# Reading a nanobody interface on a Pseudomonas conjugal transfer protein

The surface this nanobody covers is a largely helical patch of aromatic and aliphatic side chains, bordered by a glycine-containing loop and several charged residues. It belongs to a TrbM/KikA/MpfK family conjugal transfer protein from Pseudomonas. All complexes here are modelled, so the structures and binding outcomes are predictions rather than measurements.

Target: MNLKRTIAAFAVVWAVGTSPASYAGDPCKTVICMWGLFSGTGVSGGCKGAVADYFSIVRYRKKKINWNATSDARSQFLNSCPSADRGFTRAINGRFGKSSG

Starting nanobody: QVQLVESGGGLVQAGGSLRLSCAASGRSFRILSAGWFRQAPGKEREFVAVVSWSSGRTDYAHSVKGRFTISRDNAKNTVYLQMNSLKPEDTAVYYCAVLVLLPSGGYGAYWGQGTQVTVSS

A model of the two together, with the target as the first chain:
Amino acid sequence: MNLKRTIAAFAVVWAVGTSPASYAGDPCKTVICMWGLFSGTGVSGGCKGAVADYFSIVRYRKKKINWNATSDARSQFLNSCPSADRGFTRAINGRFGKSSG
Amino acid sequence: QVQLVESGGGLVQAGGSLRLSCAASGRSFRILSAGWFRQAPGKEREFVAVVSWSSGRTDYAHSVKGRFTISRDNAKNTVYLQMNSLKPEDTAVYYCAVLVLLPSGGYGAYWGQGTQVTVSS
Repeated sequence: MNLKRTIAAFAVVWAVGTSPASYAGDPCKTVICMWGLFSGTGVSGGCKGAVADYFSIVRYRKKKINWNATSDARSQFLNSCPSADRGFTRAINGRFGKSSG
Repeated sequence: QVQLVESGGGLVQAGGSLRLSCAASGRSFRILSAGWFRQAPGKEREFVAVVSWSSGRTDYAHSVKGRFTISRDNAKNTVYLQMNSLKPEDTAVYYCAVLVLLPSGGYGAYWGQGTQVTVSS
């Protein structure tokens, strides 16, 4: 078990070949998959779920999407990966945080 | 396991130019995309530039658009950052990163150790 997150002094990004045992969205896999989307790589179908996890995060106010709150929630999800580089997550969320996908 | 080696950093006067290189080596991987990030003392690491390996599509942080150019050499597994019109604000450790396809069919992201760029006024 990883005891705590590592705040990214050396900006190590972990390779994720398969989902961890978690079934409720893997933020570390999502960071890698969303970077593929950000860079125009078009990552494979192994990333479909991780990309969907990101875009499925939506916050509402009075039955309308609150895009500021949505972007904040998406940022928090990406940054919940202990090894995620804040430069990556900031770039990803700057482009996609207020987007329907 | 992919090793990244950055080179080309150094000391340069404001207005000058530097070219950074990052060569990826190892066995049984394909680069999907590569990018540059930087970290100034006391600041968070920030995105600089990215290139898609297959299409060559690029993107840049606003602070460097028009001054920096990312490129790659597919045959050498090398990504470059041409930095022109350098400013003291560009002083940082520059890191390359690559997204790769591994033999397992999974993806990996790898970082270099960084190269120092210092821009004197």

Numbering is sequential along each chain, not an antibody scheme. Initially, the binder's framework aromatics cover target Trp35, Phe38 and Phe88, while its CDR loops reach Ile32, Ser39, Thr41 and Ser44. Every mutation is in the binder, and each mutant is compared with the parent, the best design so far.

## 1. Y107R

Mutant Y107R has enhanced predicted binding and becomes the parent. In CDR3, Tyr107 lies against target Ile32, Ser44 and Cys47, hydrogen bonding to Ser44's side chain and backbone. Arginine keeps the Ile32 and Cys47 packing and the backbone bond. The pose shifts, and binder Leu32 loses its backbone hydrogen bond to target Thr41. Arginine's flexibility may suit this edge, but the contacts alone don't explain the gain.

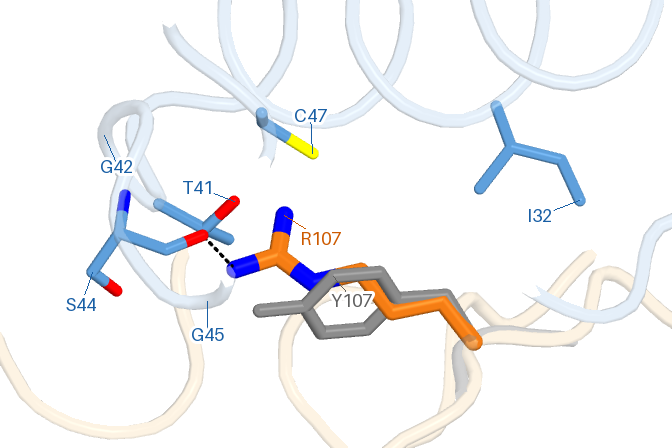
Y107R near target Ile32, Ser44 and Cys47, with the old binder laid onto the new pose (old side chain gray, new orange, target blue). Only one of the repeated predictions is pictured each time, with dashes for its possible hydrogen bonds; the text counts only contacts that most of the models share.

## 2. L32A and Y110F

With L32A and Y110F, predicted binding weakens sharply. CDR1 Leu32 rests on target Thr41, which alanine hardly reaches, and binder Arg107 loses its bond to target Ser44. Neither residue at CDR3 position 110 makes lasting contact. Lost packing is a plausible cause, though Y110F could contribute.

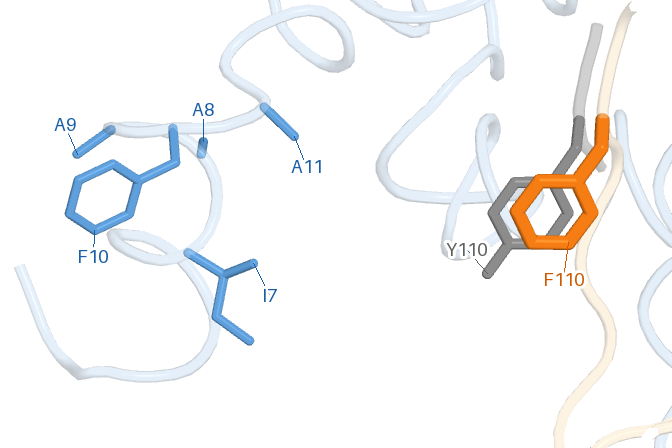
Y110F with target Ile7, Ala8, Ala9, Phe10 and Ala11.

## 3. R107Y and G108S

Carrying R107Y and G108S, the binder is expected to attach less firmly. The restored tyrosine regains its side-chain hydrogen bond to target Ser44 but misses Cys47 in a shifted pose. CDR3 Gly108 grazes target Ile32, whereas serine makes no stable contact. This fits the earlier preference for arginine, leaving serine's share uncertain.

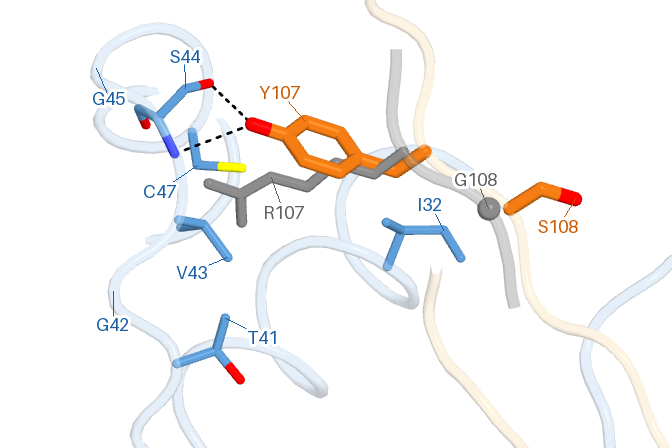
R107Y and G108S near target Ile32, Ser44 and Cys47.

## 4. S55T and R107F

The predicted consequence of S55T and R107F is greatly weakened binding. No reliable pose emerges, so the new contacts are unknown. CDR2 Ser55 has no lasting contact to lose, while phenylalanine cannot reproduce Arg107's side-chain hydrogen bonding. That makes position 107 the likelier culprit.

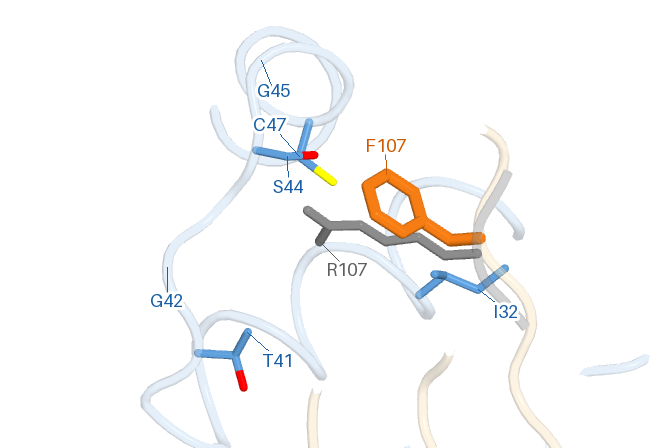
R107F near target Ile32, Ser44 and Cys47.

## 5. S52G and L99E

According to the model, S52G with L99E greatly decreases binding, and the binder cannot be placed with confidence. CDR2 Ser52 only brushes target Ser39 and Gly40, but CDR3 Leu99 sits against Trp35. Glutamate probably puts a poorly solvated charge at that hydrophobic contact, and glycine may also loosen CDR2.

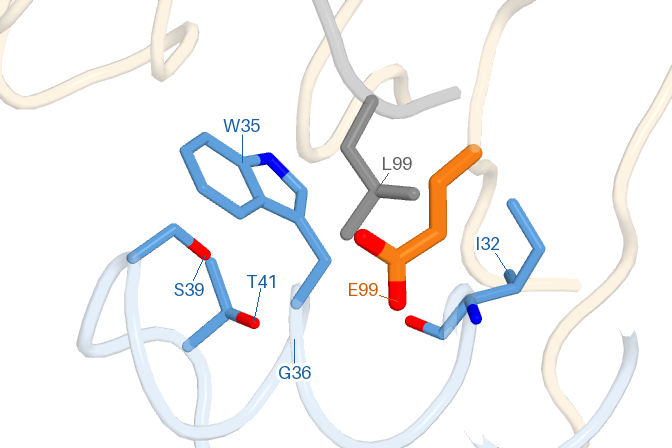
L99E near target Ile32, Trp35 and Ser39.

## 6. A109S

Built from the parent, the A109S mutant is predicted to be much the weaker binder. Both alanine and serine at this CDR3 position touch target Phe88, but binder Arg45 loses its backbone hydrogen bond to target Arg90. Burying a hydroxyl against an aromatic ring may carry a desolvation cost.

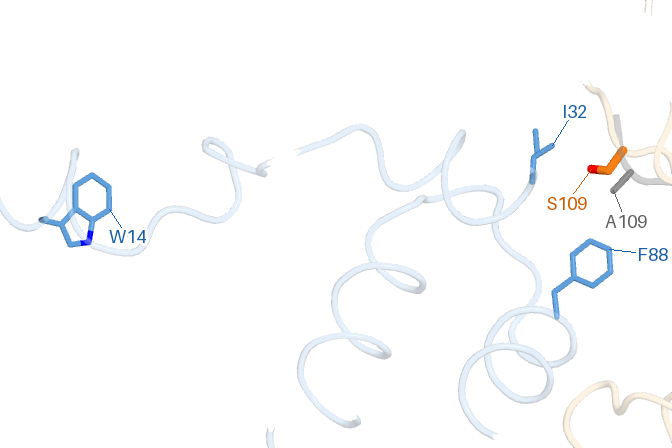
A109S with target Trp14, Ile32 and Phe88.

## 7. S33N and L99I

The mutant with S33N and L99I has severely diminished predicted binding and an uncertain pose. In the parent, CDR1 Ser33 hydrogen bonds to target Ser39, and Leu99 meets Trp35. Asparagine is longer than serine, and isoleucine branches closer to the backbone than leucine, so either could spoil a close fit.

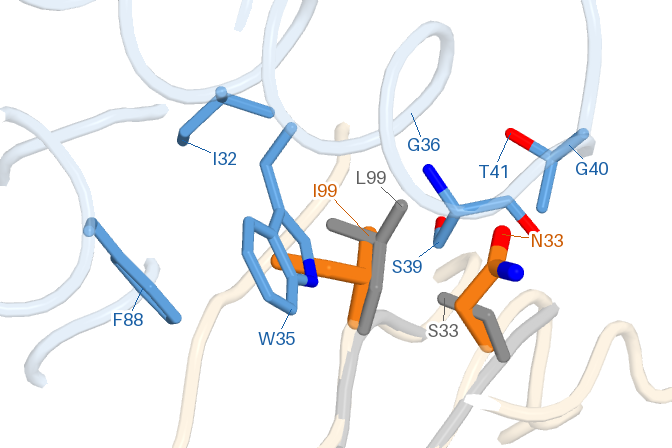
L99I and S33N laid onto the parent's pose, near target Trp35 and Ser39.

## 8. V51T and R107H

With V51T and R107H, modelled binding weakens greatly. CDR2 position 51 only skims target Ser39 either way. Histidine keeps Arg107's contact with target Ile32 but loses Cys47 and the Ser44 bond, perhaps because it is too short. The pose shifts, and binder Leu32 leaves target Thr41. An effect of threonine on the fold isn't excluded.

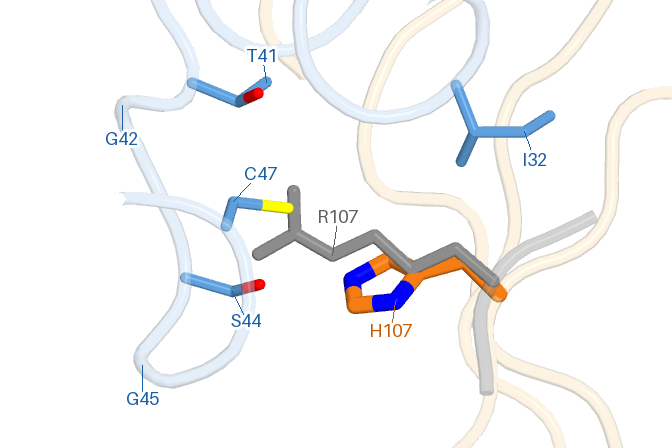
R107H near target Ile32, Ser44 and Cys47.

## 9. V50S and V51A

Carrying V50S and V51A, the binder is predicted to attach far less firmly, with no dependable pose. CDR2 Val50 presses against target Ser39, while Val51 is marginal to the interface. Shrinking both probably removes hydrophobic bulk that covers the target or supports the loop.

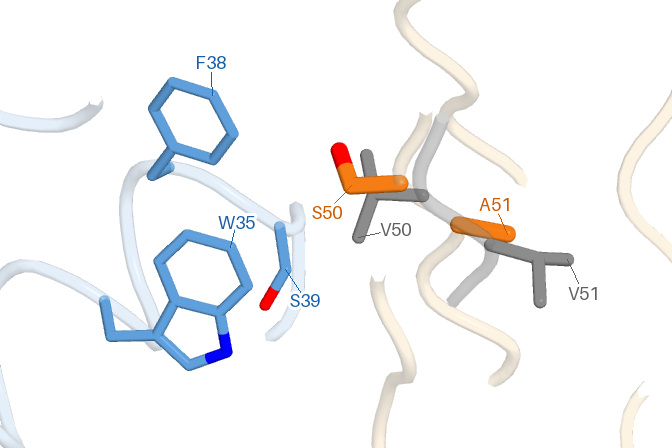
V50S and V51A laid onto the parent's pose, with target Trp35, Phe38 and Ser39.

## 10. L99R and G106P

The expected consequence of L99R and G106P is drastically weakened binding, and the pose is unresolved. Arginine replaces the leucine against target Trp35 with a long, charged side chain. Gly106 makes no consistent contact, but proline could distort CDR3, so the blame can't be assigned.

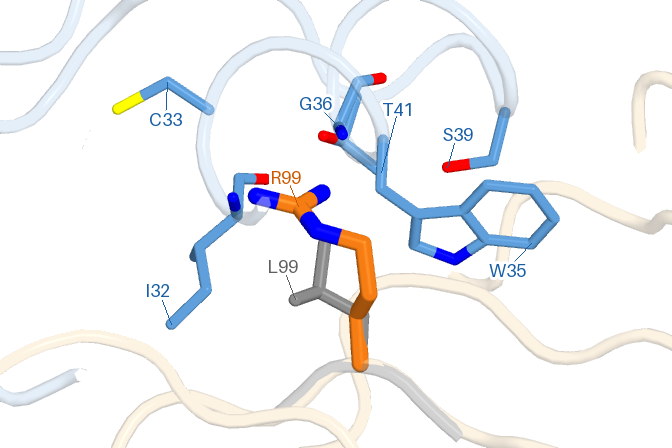
L99R laid onto the parent's pose, near target Ile32, Trp35 and Ser39.

## 11. R57Y and A109I

According to the model, R57Y with A109I increases binding, and both carry forward. CDR2 Arg57 has no stable contact, whereas tyrosine lies over target Ser39 and Gly40 and hydrogen bonds to Arg95. Ile109 keeps target Phe88 and adds Ile32, consistent with a hydrophobic site that disfavors serine. Binder Ser52 also settles onto target Gly40, bonding to its backbone. Either mutation could drive the gain.

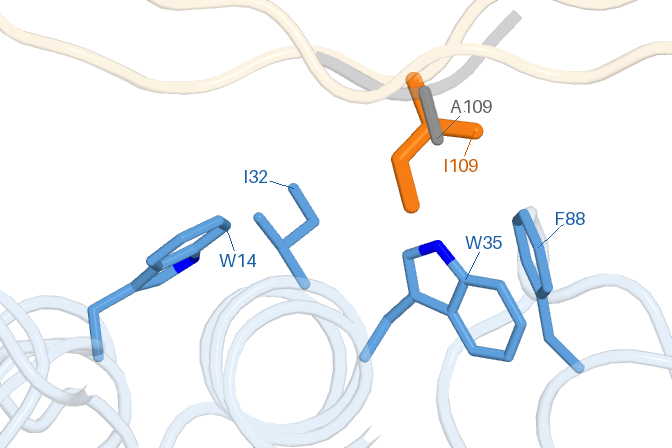
A109I with target Trp14, Ile32, Trp35 and Phe88.

## 12. A34M and D59N

The A34M and D59N mutant is the stronger predicted binder and becomes the parent. CDR2 Asp59 forms a salt bridge with target Arg95, while asparagine instead rests on Phe38, where a neutral amide may be easier to bury. Binder Arg45 loses its packing against target Asp85. CDR1 position 34 has no steady contact before or after, so any contribution from methionine is presumably indirect.

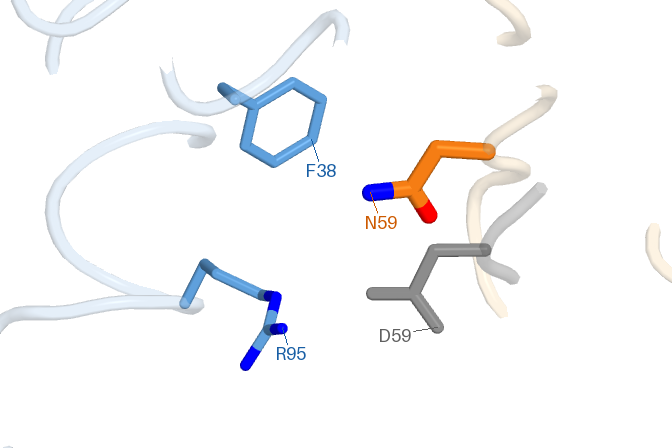
D59N with target Phe38 and Arg95.

## 13. V50L and S52N

Mutant V50L with S52N shows strongly diminished predicted binding. Leu50 contacts target Trp35, Phe38 and Ser39, as valine does in this parent. Asn52 bonds to the backbone of target Ser39 as well as Gly40, but loses serine's packing on Gly40. Binder Leu32 and Tyr57 lose their contacts with target Thr41 and Gly40, respectively, although Arg45 regains its packing on Asp85. The larger side chains may crowd this loop.

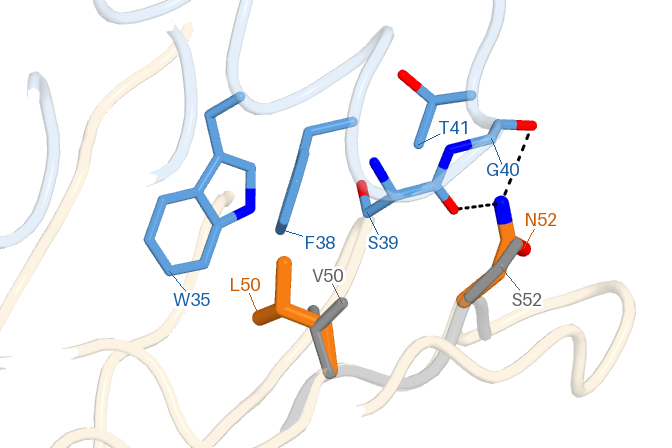
V50L and S52N near target Trp35, Phe38, Ser39 and Gly40.

## 14. S28D

With S28D, predicted binding holds steady, and the parent stays. Neither serine nor aspartate at this CDR1 position engages the target, so the charge probably faces solvent.

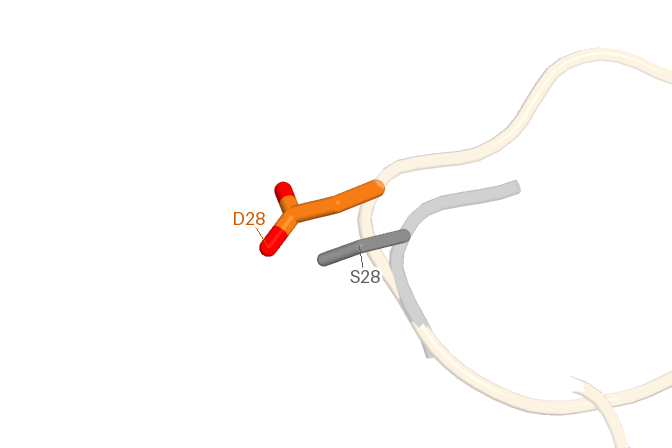
S28D, with no target residue close enough to draw.

## 15. L102E

Carrying L102E, the binder is expected to attach about as firmly, so the mutation isn't kept. Unlike Leu99, this CDR3 leucine has no persistent target contact, nor does its replacement, which may explain why glutamate is tolerated.

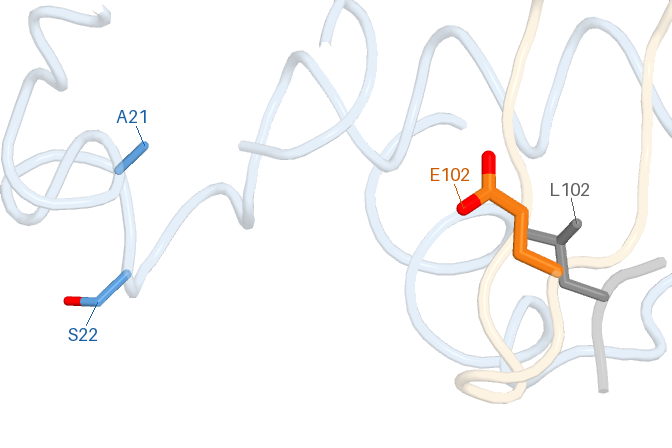
L102E with target Ala21 and Ser22.

## 16. S28D and S55G

The predicted consequence of S28D and S55G is preserved binding, and neither is kept. Position 28 again stays clear of the target, and glycine removes Ser55's glancing contact with target Gly40. Binder Tyr57 gains a hydrogen bond to the backbone of target Phe38 while Ser52 loses its bond to Gly40, possibly an even trade.

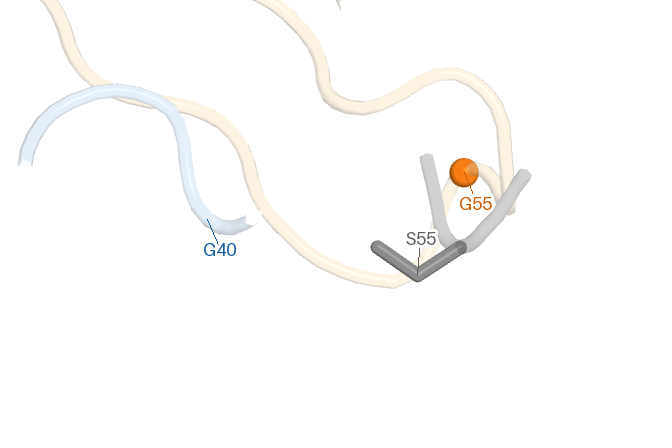
S55G with target Gly40.

## The best design and what the target wants

Mutant 12 is the best overall, combining A34M, R57Y, D59N, Y107R and A109I. Its modelled interface is confident, and its predicted binding is far better than the starting design's.

Final nanobody: QVQLVESGGGLVQAGGSLRLSCAASGRSFRILSMGWFRQAPGKEREFVAVVSWSSGYTNYAHSVKGRFTISRDNAKNTVYLQMNSLKPEDTAVYYCAVLVLLPSGGRGIYWGQGTQVTVSS

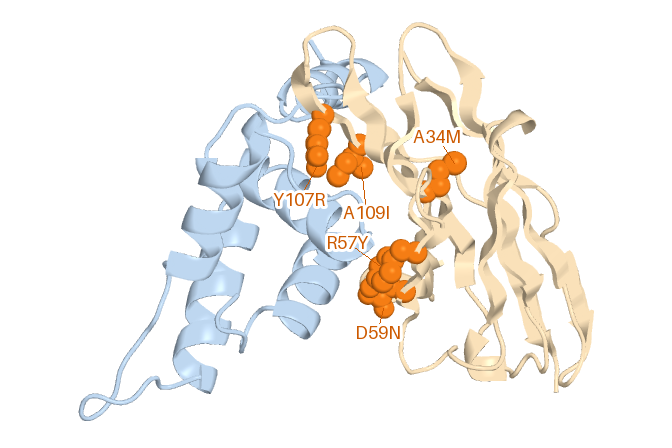
The whole final complex, with the target pale blue, the binder pale orange and side chains that differ from the start as orange spheres.

The predictions favor hydrophobic cover over target Ile32, Trp35, Phe38 and Phe88, supplied by binder Val50, Leu99 and Ile109 together with framework Phe37, Phe47 and Trp111. At the rim, binder Glu44 and Arg45 form salt bridges with target Arg90 and Asp85. These framework residues are never mutated, so their importance is inferred from contacts alone.

Along target Ser39, Gly40 and Thr41, the favored binder has small serines at 33 and 52, leucine at 32 and a tyrosine ring at 57. It places neutral Asn59 against target Phe38 and long, flexible Arg107 across Ile32 and Cys47. Only the preferences for arginine over tyrosine at 107 and alanine over serine at 109 are isolated by single mutations, while the other gains and losses come from pairs.

The models argue against a polar residue at binder position 109 and, less directly, against replacing Leu99, resizing Val50 or enlarging the serines beside the target loop. Negative charge is tolerated at 28 and 102, but brings no predicted gain.